# Reading an antibody interface on a ParE-like toxin domain

A tryptophan sits on a helix of the target, a ParE-like toxin domain-containing protein from Cyanobacteriota, with a lysine beside it and acidic residues nearby. This is the site addressed by the binder, an antibody Fv with a heavy chain (HC) and a light chain (LC).

Target sequence: MKSFATADFWKAYAELSPEIKEQAQKAYQLWQENSLHPSLHFKKVGKNLWSARISGGYRALALKSGDDYYWIWIGNHDEYESFLN

Starting design: VH: EVQLVQSGAEVKKPGESLKISCKGSGYSITRPYVGWVRQMPGKGLEWMGYINPYSGKARYSEKFKVQVTISADKSISTAYLQWSSLKASDTAMYYCARGYTIISAETVESVWGQGTLVTVSS VL: DIVMTQTPLSLSVTPGQPASISCRSSQSLVDQIGNNFLHWYLQKPGQSPQLLIYEASNRFSGVPDRFSGSGSGTDFTLKISRVEAEDVGVYYCMQEFGPTETFGQGTKVEIK

Backbone model:
């Protein structure tokens, strides 16, 4: 299982507070070790679109292609909901 | 299909204000950011800045951050580039662009607007 | 801002001969996952820029295999194995790594 990050992901990441950036780094390390870890809530939320929990109010989105994941966005839950609708 | 359609060419005088637009159709949730690129006559490409239309947050290159304002209206999928007071040195082609988007291992999209020519002369 | 330096700024190439363009960045363009955020664009006369190579070495859809990209970190190269008349235009490298984006100066490619 390989993962990649898009420029848009890093732009969204740069908008995060230092605290949320730290949580995102920890969540990514956990995801690399075990993507099925319960705290991640890693799940399909659309066509080829997957969501991981960073914290109670923050999510990251990935596009799945074959066995690989492309992280495309990270941000607060309210923006996540409007993004998907 | 994602497209970026820019407003038409402009002929202006120094000191006038201007707001040009970049309207997206088929707007993808995977790549919300819209960038602006300047090309002065006979010169290279210069990145000006980008905006997240959902948050309204813009980032600028140092060169342009006091010269222009980048904004967006997400309700109509439109980004804007505006000047409060044009100078002759603002004469250029202006492109909006959404960078490449990876949809799958085999599918990548890249979208540029057709360009808006702005001419500022006395 | 990350400075992007292209060499040469101009090439005049006999049809069928190879061409090579260098791009150097003022800092590394590698993210913490190992991706290089360096892209190559071609602007043909009178047209909007078009993507050729993304993330250093991946050809965009429809780009002929005579185009190849290589390099990592700070040094990148675009090669055209056999230049054709339709390849004339200005080639730009561009970084998308930092919070700001920058283009190289451009390399004008002409047929002689």
């Amino acid at each position: 299982m390989k993962s990649f990050a898009t420029a848009d992901f890093w732009k969204a990441y740069a908008e995060l507070s230092p605290e949320i950036k730290e949580q995102a780094q920890k969540a990514y390390q956990l995801w690399q070790e075990n993507s099925l870890h319960p705290s991640l809530h890693f799940k399909k939320v659309g066509k080829n679109l997957w969501s991981a929990r960073i914290s109670g109010g923050y999510r990251a989105l990935a596009l799945k292609s074959g066995d690989d994941y492309y992280w495309i966005w990270i941000g607060n839950h309210d923006e996540y909901e409007s993004f998907l609708n | 299909e994602v497209q970026l359609v820019q407003s038409g060419a402009e002929v202006k005088k120094p000191g006038e204000s201007l707001k040009i637009s970049c309207k997206g159709s088929g707007y993808s949730i995977t790549r919300p950011y819209v960038g602006w690129v300047r090309q002065m006559p006979g010169k290279g490409l210069e990145w000006m800045g980008y905006i997240n239309p959902y948050s309204g947050k813009a980032r600028y290159s140092e060169k342009f951050k006091v010269q222009v304002t980048i904004s967006a209206d997400k309700s109509i999928s439109t980004a804007y580039l505006q000047w409060s007071s044009l100078k002759a040195s603002d004469t250029a082609m202006y492109y909006c662009a959404r960078g490449y988007t990876i949809i799958s291992a085999e599918t990548v999209e890249s979208v540029w607007g057709q360009g808006t020519l702005v001419t500022v002369s006395s | 801002d990350i400075v992007m330096t292209q060499t040469p700024l101009s090439l005049s190439v006999t049809p069928g001969q190879p061409a090579s363009i260098s791009c150097r960045s003022s800092q590394s363009l590698v993210d913490q996952i190992g991706n290089n955020f360096l892209h190559w664009y071609l602007q043909k006369p009178g047209q909007s820029p078009q993507l050729l190579i993304y993330e250093a070495s991946n050809r965009f859809s429809g780009v002929p295999d005579r185009f190849s990209g290589s390099g990592s970190g700070t040094d990148f190269t675009l090669k055209i194995s056999r230049v054709e008349a339709e390849d004339v235009g200005v080639y730009y490298c561009m970084q998308e790594f930092g919070p700001t984006e920058t283009f190289g100066q451009g390399t004008k490619v002409e047929i002689k």

All structures and changes in binding described here come from computation, not measurement. Binder residues are marked HC or LC, and numbering runs sequentially along each chain instead of following an antibody scheme.

At the start, the first LC binding loop, CDR-L1, covers target Trp10 and the neighboring strand at Phe4 and Ala5. CDR-L3 pairs two glutamates with target Lys11, while the HC loops reach target Asp8, Glu15, Glu79 and Phe83, among others. Each variant is made from the running best and compared with it.

## 1. HC Tyr54 to Lys

Replacing HC Tyr54 with Lys weakens predicted binding to the target. The tyrosine, in CDR-H2, rests against target Glu79. Lysine might seem a natural partner for that acid, but the variant yields no reliable structure, so contacts cannot explain the loss.

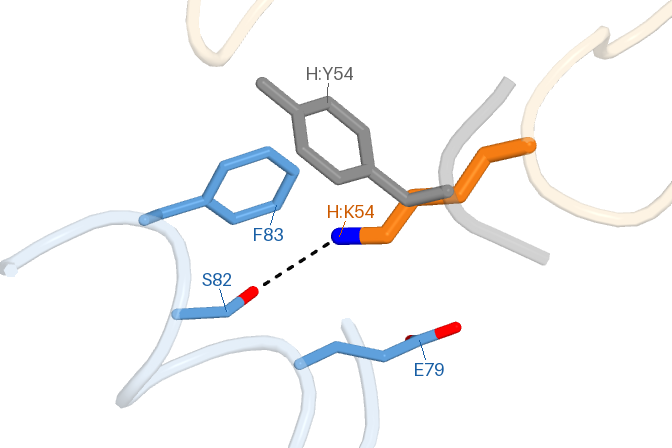
HC Tyr54 to Lys near target Glu79, Ser82 and Phe83, with the old side chain gray, the new one orange and target residues blue. Dashes in these pictures mark polar contacts in a single prediction; a bond that most other predictions lack is treated as absent in the text.

## 2. HC Tyr54 to Leu

Per the model, HC Tyr54 to Leu probably leaves recognition of the target intact. Leucine only grazes target Glu79, Ser82 and Phe83, and LC Gln32 loses its contact with target Trp10. The aromatic ring therefore seems dispensable, although lysine is a poor substitute. The starting design remains the running best.

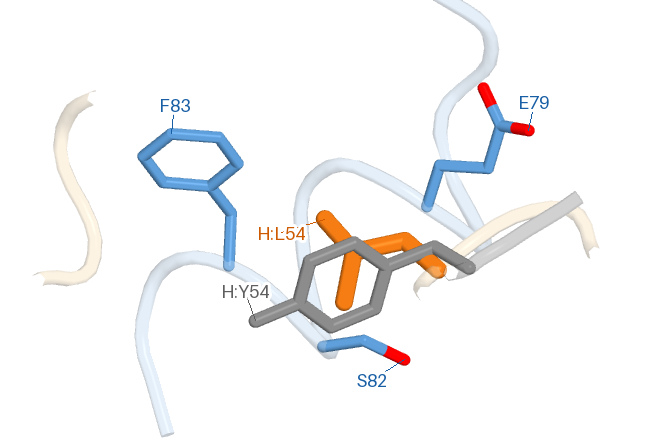
HC Tyr54 to Leu beside target Glu79, Ser82 and Phe83.

## 3. LC Ile33 to Phe and LC Pro99 to Ala

In predicted binding, LC Ile33 to Phe with LC Pro99 to Ala makes the binder far superior to the running best. In CDR-L1, isoleucine touches target Phe4, Ala5 and Tyr28; phenylalanine keeps these and adds Ser3 and Trp10. In CDR-L3, alanine meets target Lys11, where proline had no lasting contact. LC Phe37 gives up target Ala5.

A broad ring plausibly suits this aromatic patch, but the variant cannot divide the credit between its replacements. Both are carried forward.

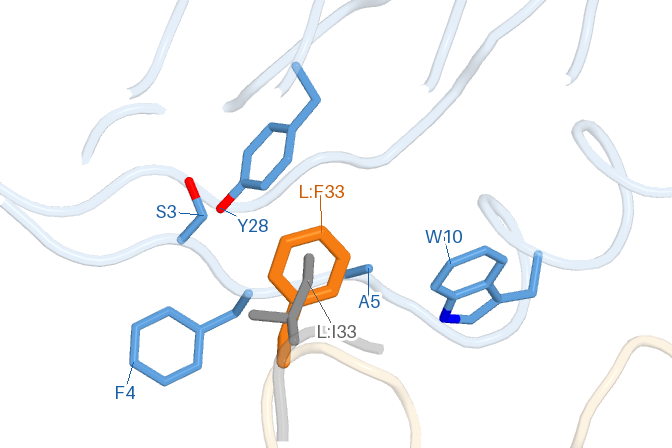
LC Ile33 to Phe among target Ser3, Phe4, Ala5, Trp10 and Tyr28.

## 4. HC Tyr50 to Asp

Computed binding after HC Tyr50 to Asp is weaker. This CDR-H2 position trades packing against target Lys11 for a salt bridge to it. Meanwhile, HC Arg59 brings its positive charge close to that lysine, and HC Tyr33 loses its hydrogen bond to target Glu15. A new charge pair must repay the cost of shedding water, and here it may be worth less than the ring it replaces. Tyrosine stays.

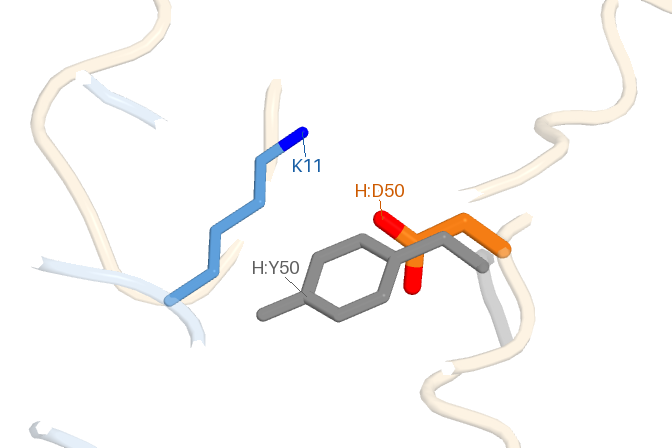
HC Tyr50 to Asp next to target Lys11.

## 5. LC Glu96 to Asp

LC Glu96 to Asp is classed as strongly affinity-reducing in the prediction. Both side chains touch target Ala7 from CDR-L3, but only glutamate forms the salt bridge to target Lys11. Hydrogen bonds from HC Tyr33 and HC Asn52 to target Glu15 also disappear. Aspartate has the same charge but is one methylene shorter, which suggests that reach matters. Glutamate is retained.

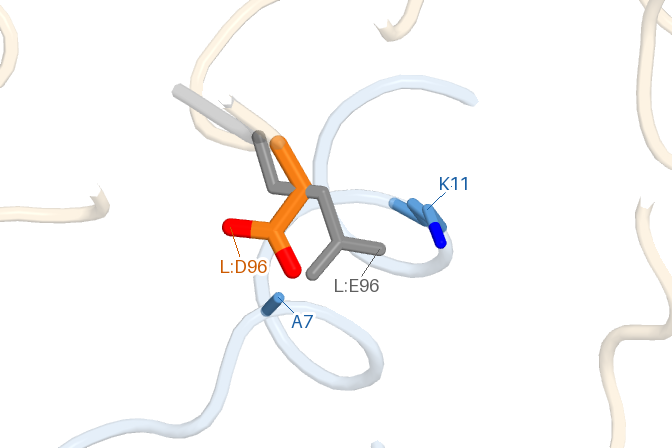
LC Glu96 to Asp with target Ala7 and Lys11.

## 6. HC Ile29 to Tyr and HC Ile103 to Phe

Together, HC Ile29 to Tyr and HC Ile103 to Phe leave modelled binding about unchanged. The first, in CDR-H1, gives up packing against target Phe83 and finds no stable partner. The second, in CDR-H3, brushes target Leu63 just as isoleucine did. Neither larger ring appears to add useful surface, and neither is kept.

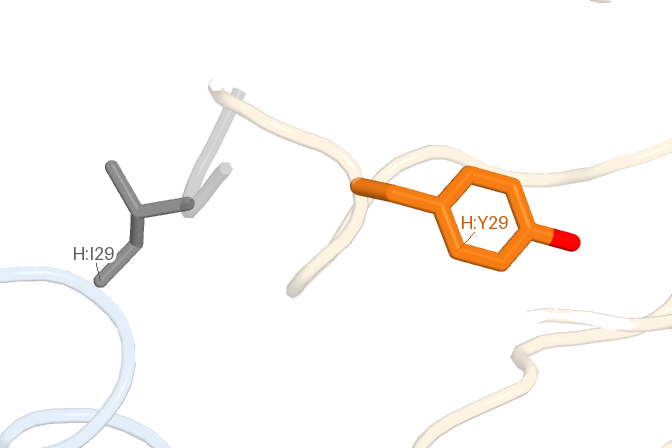
HC Ile29 to Tyr, with the old binder laid onto the new pose and no target residue close enough to draw.

## 7. LC Asn35 to His and LC Phe37 to Asn

According to the model, LC Asn35 to His with LC Phe37 to Asn probably impairs recognition. Histidine lies against target Phe4, replacing asparagine's hydrogen bond to the backbone of target Ala5. Further along CDR-L1, the ring that covered target Thr6, Ala7 and Trp10 becomes a small amide that scarcely reaches Trp10. Lost packing is a plausible cause, though the two effects are not separated. The pair is dropped.

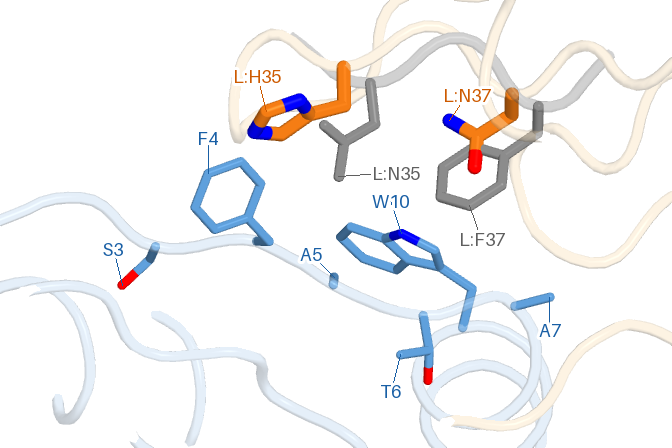
LC Phe37 to Asn and LC Asn35 to His along target Ser3 through Ala7 and Trp10.

## 8. HC Ser55 to Asn

HC Ser55 to Asn puts the binder on par with the running best in expected binding. Serine, in CDR-H2, hardly reaches target Glu15, whereas asparagine hydrogen-bonds to it. However, HC Asn52 loses its own hydrogen bond to that glutamate, and HC Lys57 stops packing there. The new bond seems merely to substitute for old contacts, and serine stays.

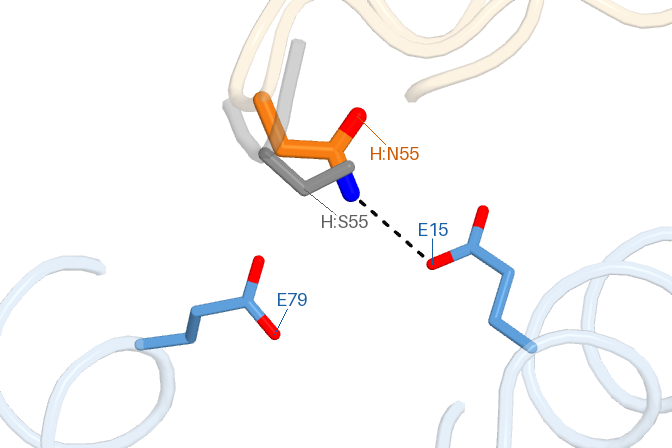
HC Ser55 to Asn near target Glu15 and Glu79.

## 9. LC Asn35 to Thr

Predicted binding after LC Asn35 to Thr is stronger. Threonine surrenders the hydrogen bond to the target Ala5 backbone and only skims Phe4 and Ala5. Across the interface, HC Asn52 now packs against target Glu15, and HC Lys57 hydrogen-bonds to that residue's backbone. The local contacts do not explain the gain; perhaps the compact side chain lets the whole Fv settle better. Threonine joins the running best.

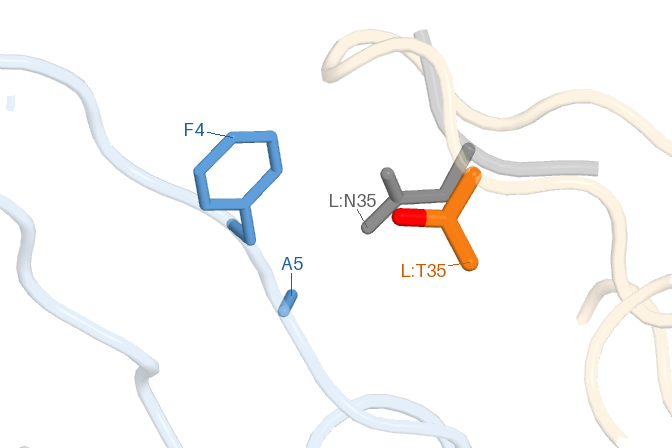
LC Asn35 to Thr beside target Phe4 and Ala5.

## 10. HC Arg31 to Lys and LC Gln32 to Phe

The combination of HC Arg31 to Lys and LC Gln32 to Phe is predicted to be roughly affinity-neutral. In CDR-H1, arginine has no consistent partner, and lysine only brushes target Asp8 and Ile72. In CDR-L1, phenylalanine keeps glutamine's contact with target Trp10 and adds Tyr28.

Elsewhere, HC Tyr54 gains a hydrogen bond to the target Asp78 backbone, while HC Lys57 loses its backbone bond and LC Ala99 leaves target Lys11. Gains and losses may cancel, and neither replacement is kept.

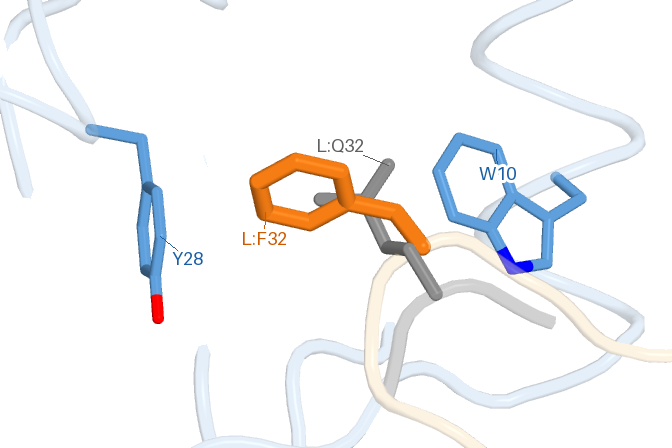
LC Gln32 to Phe with target Trp10 and Tyr28.

## 11. HC Tyr33 to Arg

HC Tyr33 to Arg strengthens computed binding to the target. The CDR-H1 tyrosine lies along target Asp8, Lys11 and Ala12, hydrogen-bonding to Glu15 and the Ala12 backbone. Arginine still touches Lys11 but forms salt bridges with both Asp8 and Glu15. Its long, positive side chain seems well matched to acids on the same face of a helix.

The pose also shifts. HC Arg31 now pairs with target Asp8, albeit near the like charge of Lys11, and HC Ile29 meets target Ile72. HC Asn52 releases target Glu15, and HC Tyr54 releases target Glu79. This variant becomes the running best.

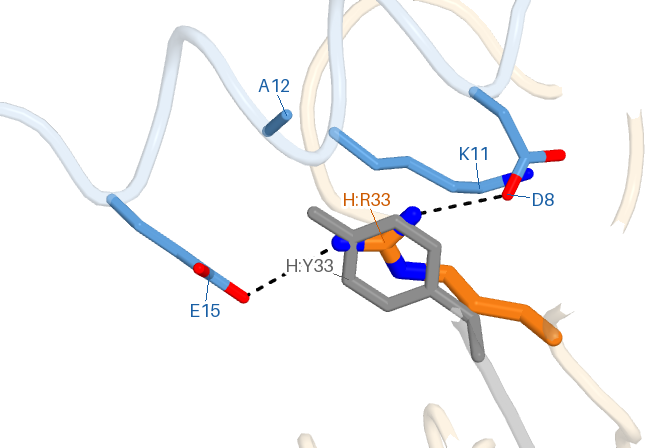
HC Tyr33 to Arg facing target Asp8, Lys11, Ala12 and Glu15.

## 12. LC Asp31 to Phe

Per the model, LC Asp31 to Phe probably impairs recognition severely. The CDR-L1 aspartate both packs against target Trp10 and hydrogen-bonds to it. Phenylalanine preserves only the packing, and the salt bridges from HC Arg31 to target Asp8 and HC Lys57 to target Glu15 are lost too. Tryptophan is largely nonpolar, but its ring NH is a donor, and an acceptor appears valuable here. Aspartate stays.

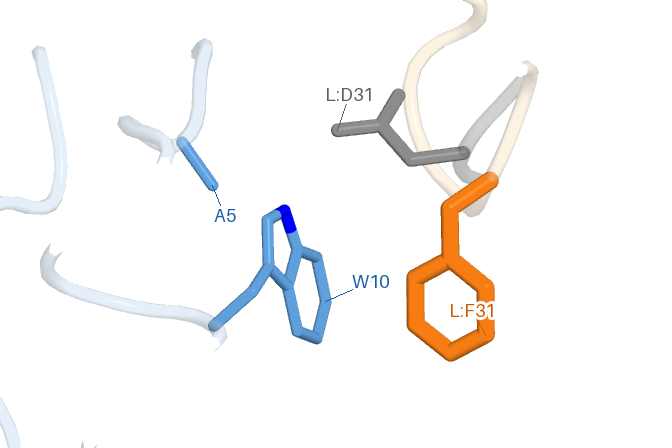
LC Asp31 to Phe near target Ala5 and Trp10.

## 13. HC Arg31 to Ile

In modelled binding, HC Arg31 to Ile makes the binder inferior to the running best. Isoleucine cannot form the salt bridge to target Asp8 and makes only glancing contact with Phe83. Neighboring HC Ile29 and HC Pro32 lose their packing, though some contacts form in the other HC loops. In the shifted pose, arginine's attraction to target Asp8 apparently outweighs its closeness to Lys11, and it is retained.

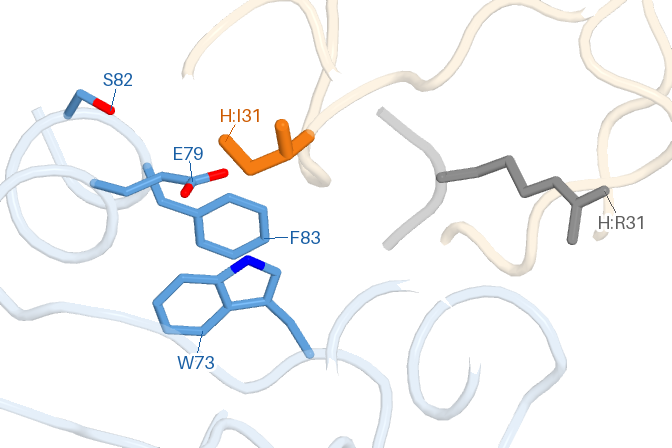
HC Arg31 to Ile near target Trp73, Glu79, Ser82 and Phe83, with the old binder laid onto the new pose.

## 14. LC Phe33 to Ile

Expected binding after LC Phe33 to Ile is far weaker. Of the patch formed by target Ser3, Phe4, Ala5, Trp10 and Tyr28, isoleucine holds only Phe4. HC Arg33 also loses its salt bridge to target Glu15. Because LC Ala99 remains, this reversal isolates the ring's value in the running best and suggests that it contributed much of the gain in variant 3. Phenylalanine stays.

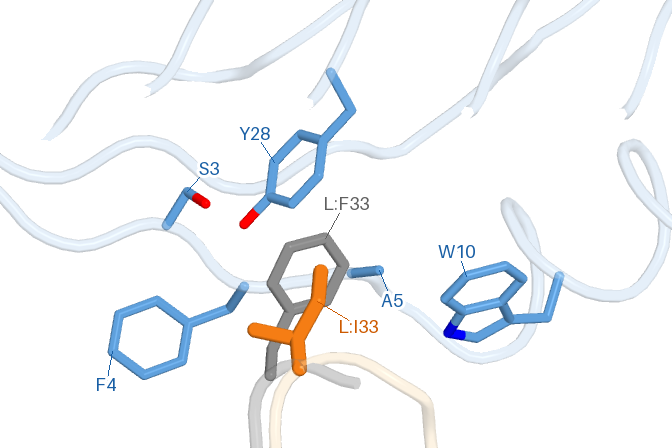
LC Phe33 to Ile among target Ser3, Phe4, Ala5, Trp10 and Tyr28.

## 15. HC Ser55 to His and LC Phe37 to Thr

The prediction classes HC Ser55 to His with LC Phe37 to Thr as strongly affinity-reducing. Histidine hydrogen-bonds to target Glu15, where serine had only a faint contact with Glu79. Threonine loses all the ring's packing against target Thr6, Ala7 and Trp10, and the HC Arg31 and HC Lys57 salt bridges vanish. As in variant 7, the missing ring is a likely cause but is not tested alone. Both replacements are dropped.

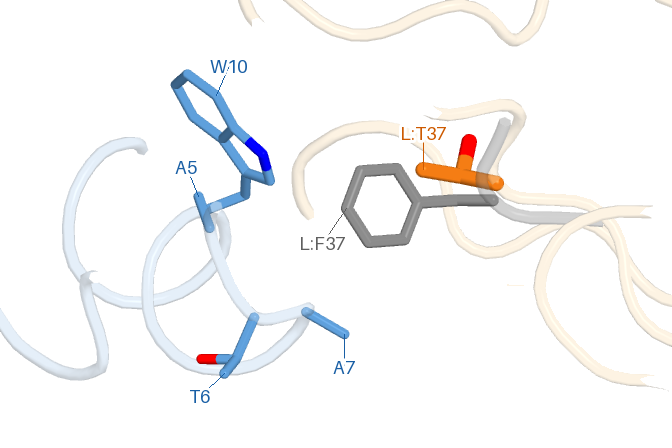
LC Phe37 to Thr with target Ala5, Thr6, Ala7 and Trp10.

## 16. HC Arg31 to Asp

HC Arg31 to Asp greatly weakens predicted binding. It puts a negative charge where arginine paired with target Asp8. Repulsion would fit a loss larger than that with neutral isoleucine, but no dependable pose emerges to check this inference. The running best is unchanged.

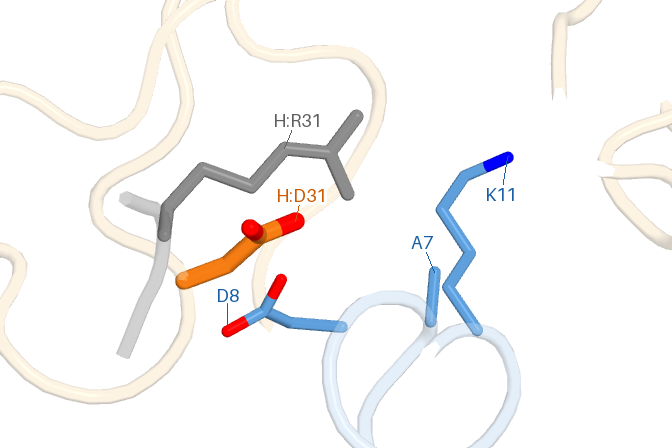
HC Arg31 to Asp near target Ala7, Asp8 and Lys11.

## 17. LC Phe37 to Leu

In the model, LC Phe37 to Leu probably impairs recognition by a wide margin. Leucine only grazes target Trp10 and no longer covers Thr6 or Ala7. HC Arg31 loses its salt bridge, and scattered new HC packing does not appear to compensate. With the position now tested alone, hydrophobicity seems insufficient without the ring's breadth and flat shape. Phenylalanine is retained.

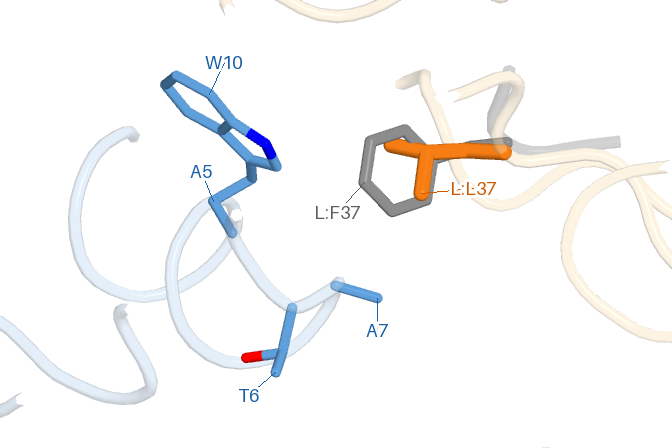
LC Phe37 to Leu with target Ala5, Thr6, Ala7 and Trp10.

## The resulting design

The best design overall is variant 11, which carries LC Ile33 to Phe, LC Pro99 to Ala, LC Asn35 to Thr and HC Tyr33 to Arg. It is predicted to bind far better than the start, and its interface is modelled with confidence.

Final design: VH: EVQLVQSGAEVKKPGESLKISCKGSGYSITRPRVGWVRQMPGKGLEWMGYINPYSGKARYSEKFKVQVTISADKSISTAYLQWSSLKASDTAMYYCARGYTIISAETVESVWGQGTLVTVSS VL: DIVMTQTPLSLSVTPGQPASISCRSSQSLVDQFGTNFLHWYLQKPGQSPQLLIYEASNRFSGVPDRFSGSGSGTDFTLKISRVEAEDVGVYYCMQEFGATETFGQGTKVEIK

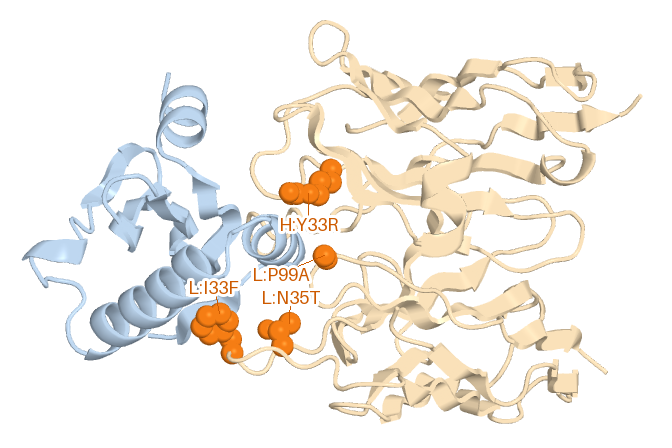
The whole final complex, with the target pale blue, the binder pale orange and side chains that differ from the start as orange spheres.

## What this target wants from a binder

Around target Trp10 and the adjacent strand, the predictions favor aromatic rings at LC positions 33 and 37, together with a hydrogen-bond acceptor such as LC Asp31. At LC position 35, they prefer threonine to asparagine.

Along the helix, they favor complementary charges with enough reach. LC Glu96 pairs with target Lys11, which also meets LC Glu101 and the ring of HC Tyr50. HC Arg33 spans target Asp8 and Glu15, and once it is present, HC Arg31 becomes a useful second partner for Asp8.

The predictions argue against aliphatic substitutes for either LC ring, phenylalanine at LC position 31, a shorter acid at LC position 96, aspartate at HC position 50, isoleucine or aspartate at HC position 31, and lysine at HC position 54. Extra bulk at HC positions 29 and 103, or a hydrogen bond that merely displaces another, brings no expected gain.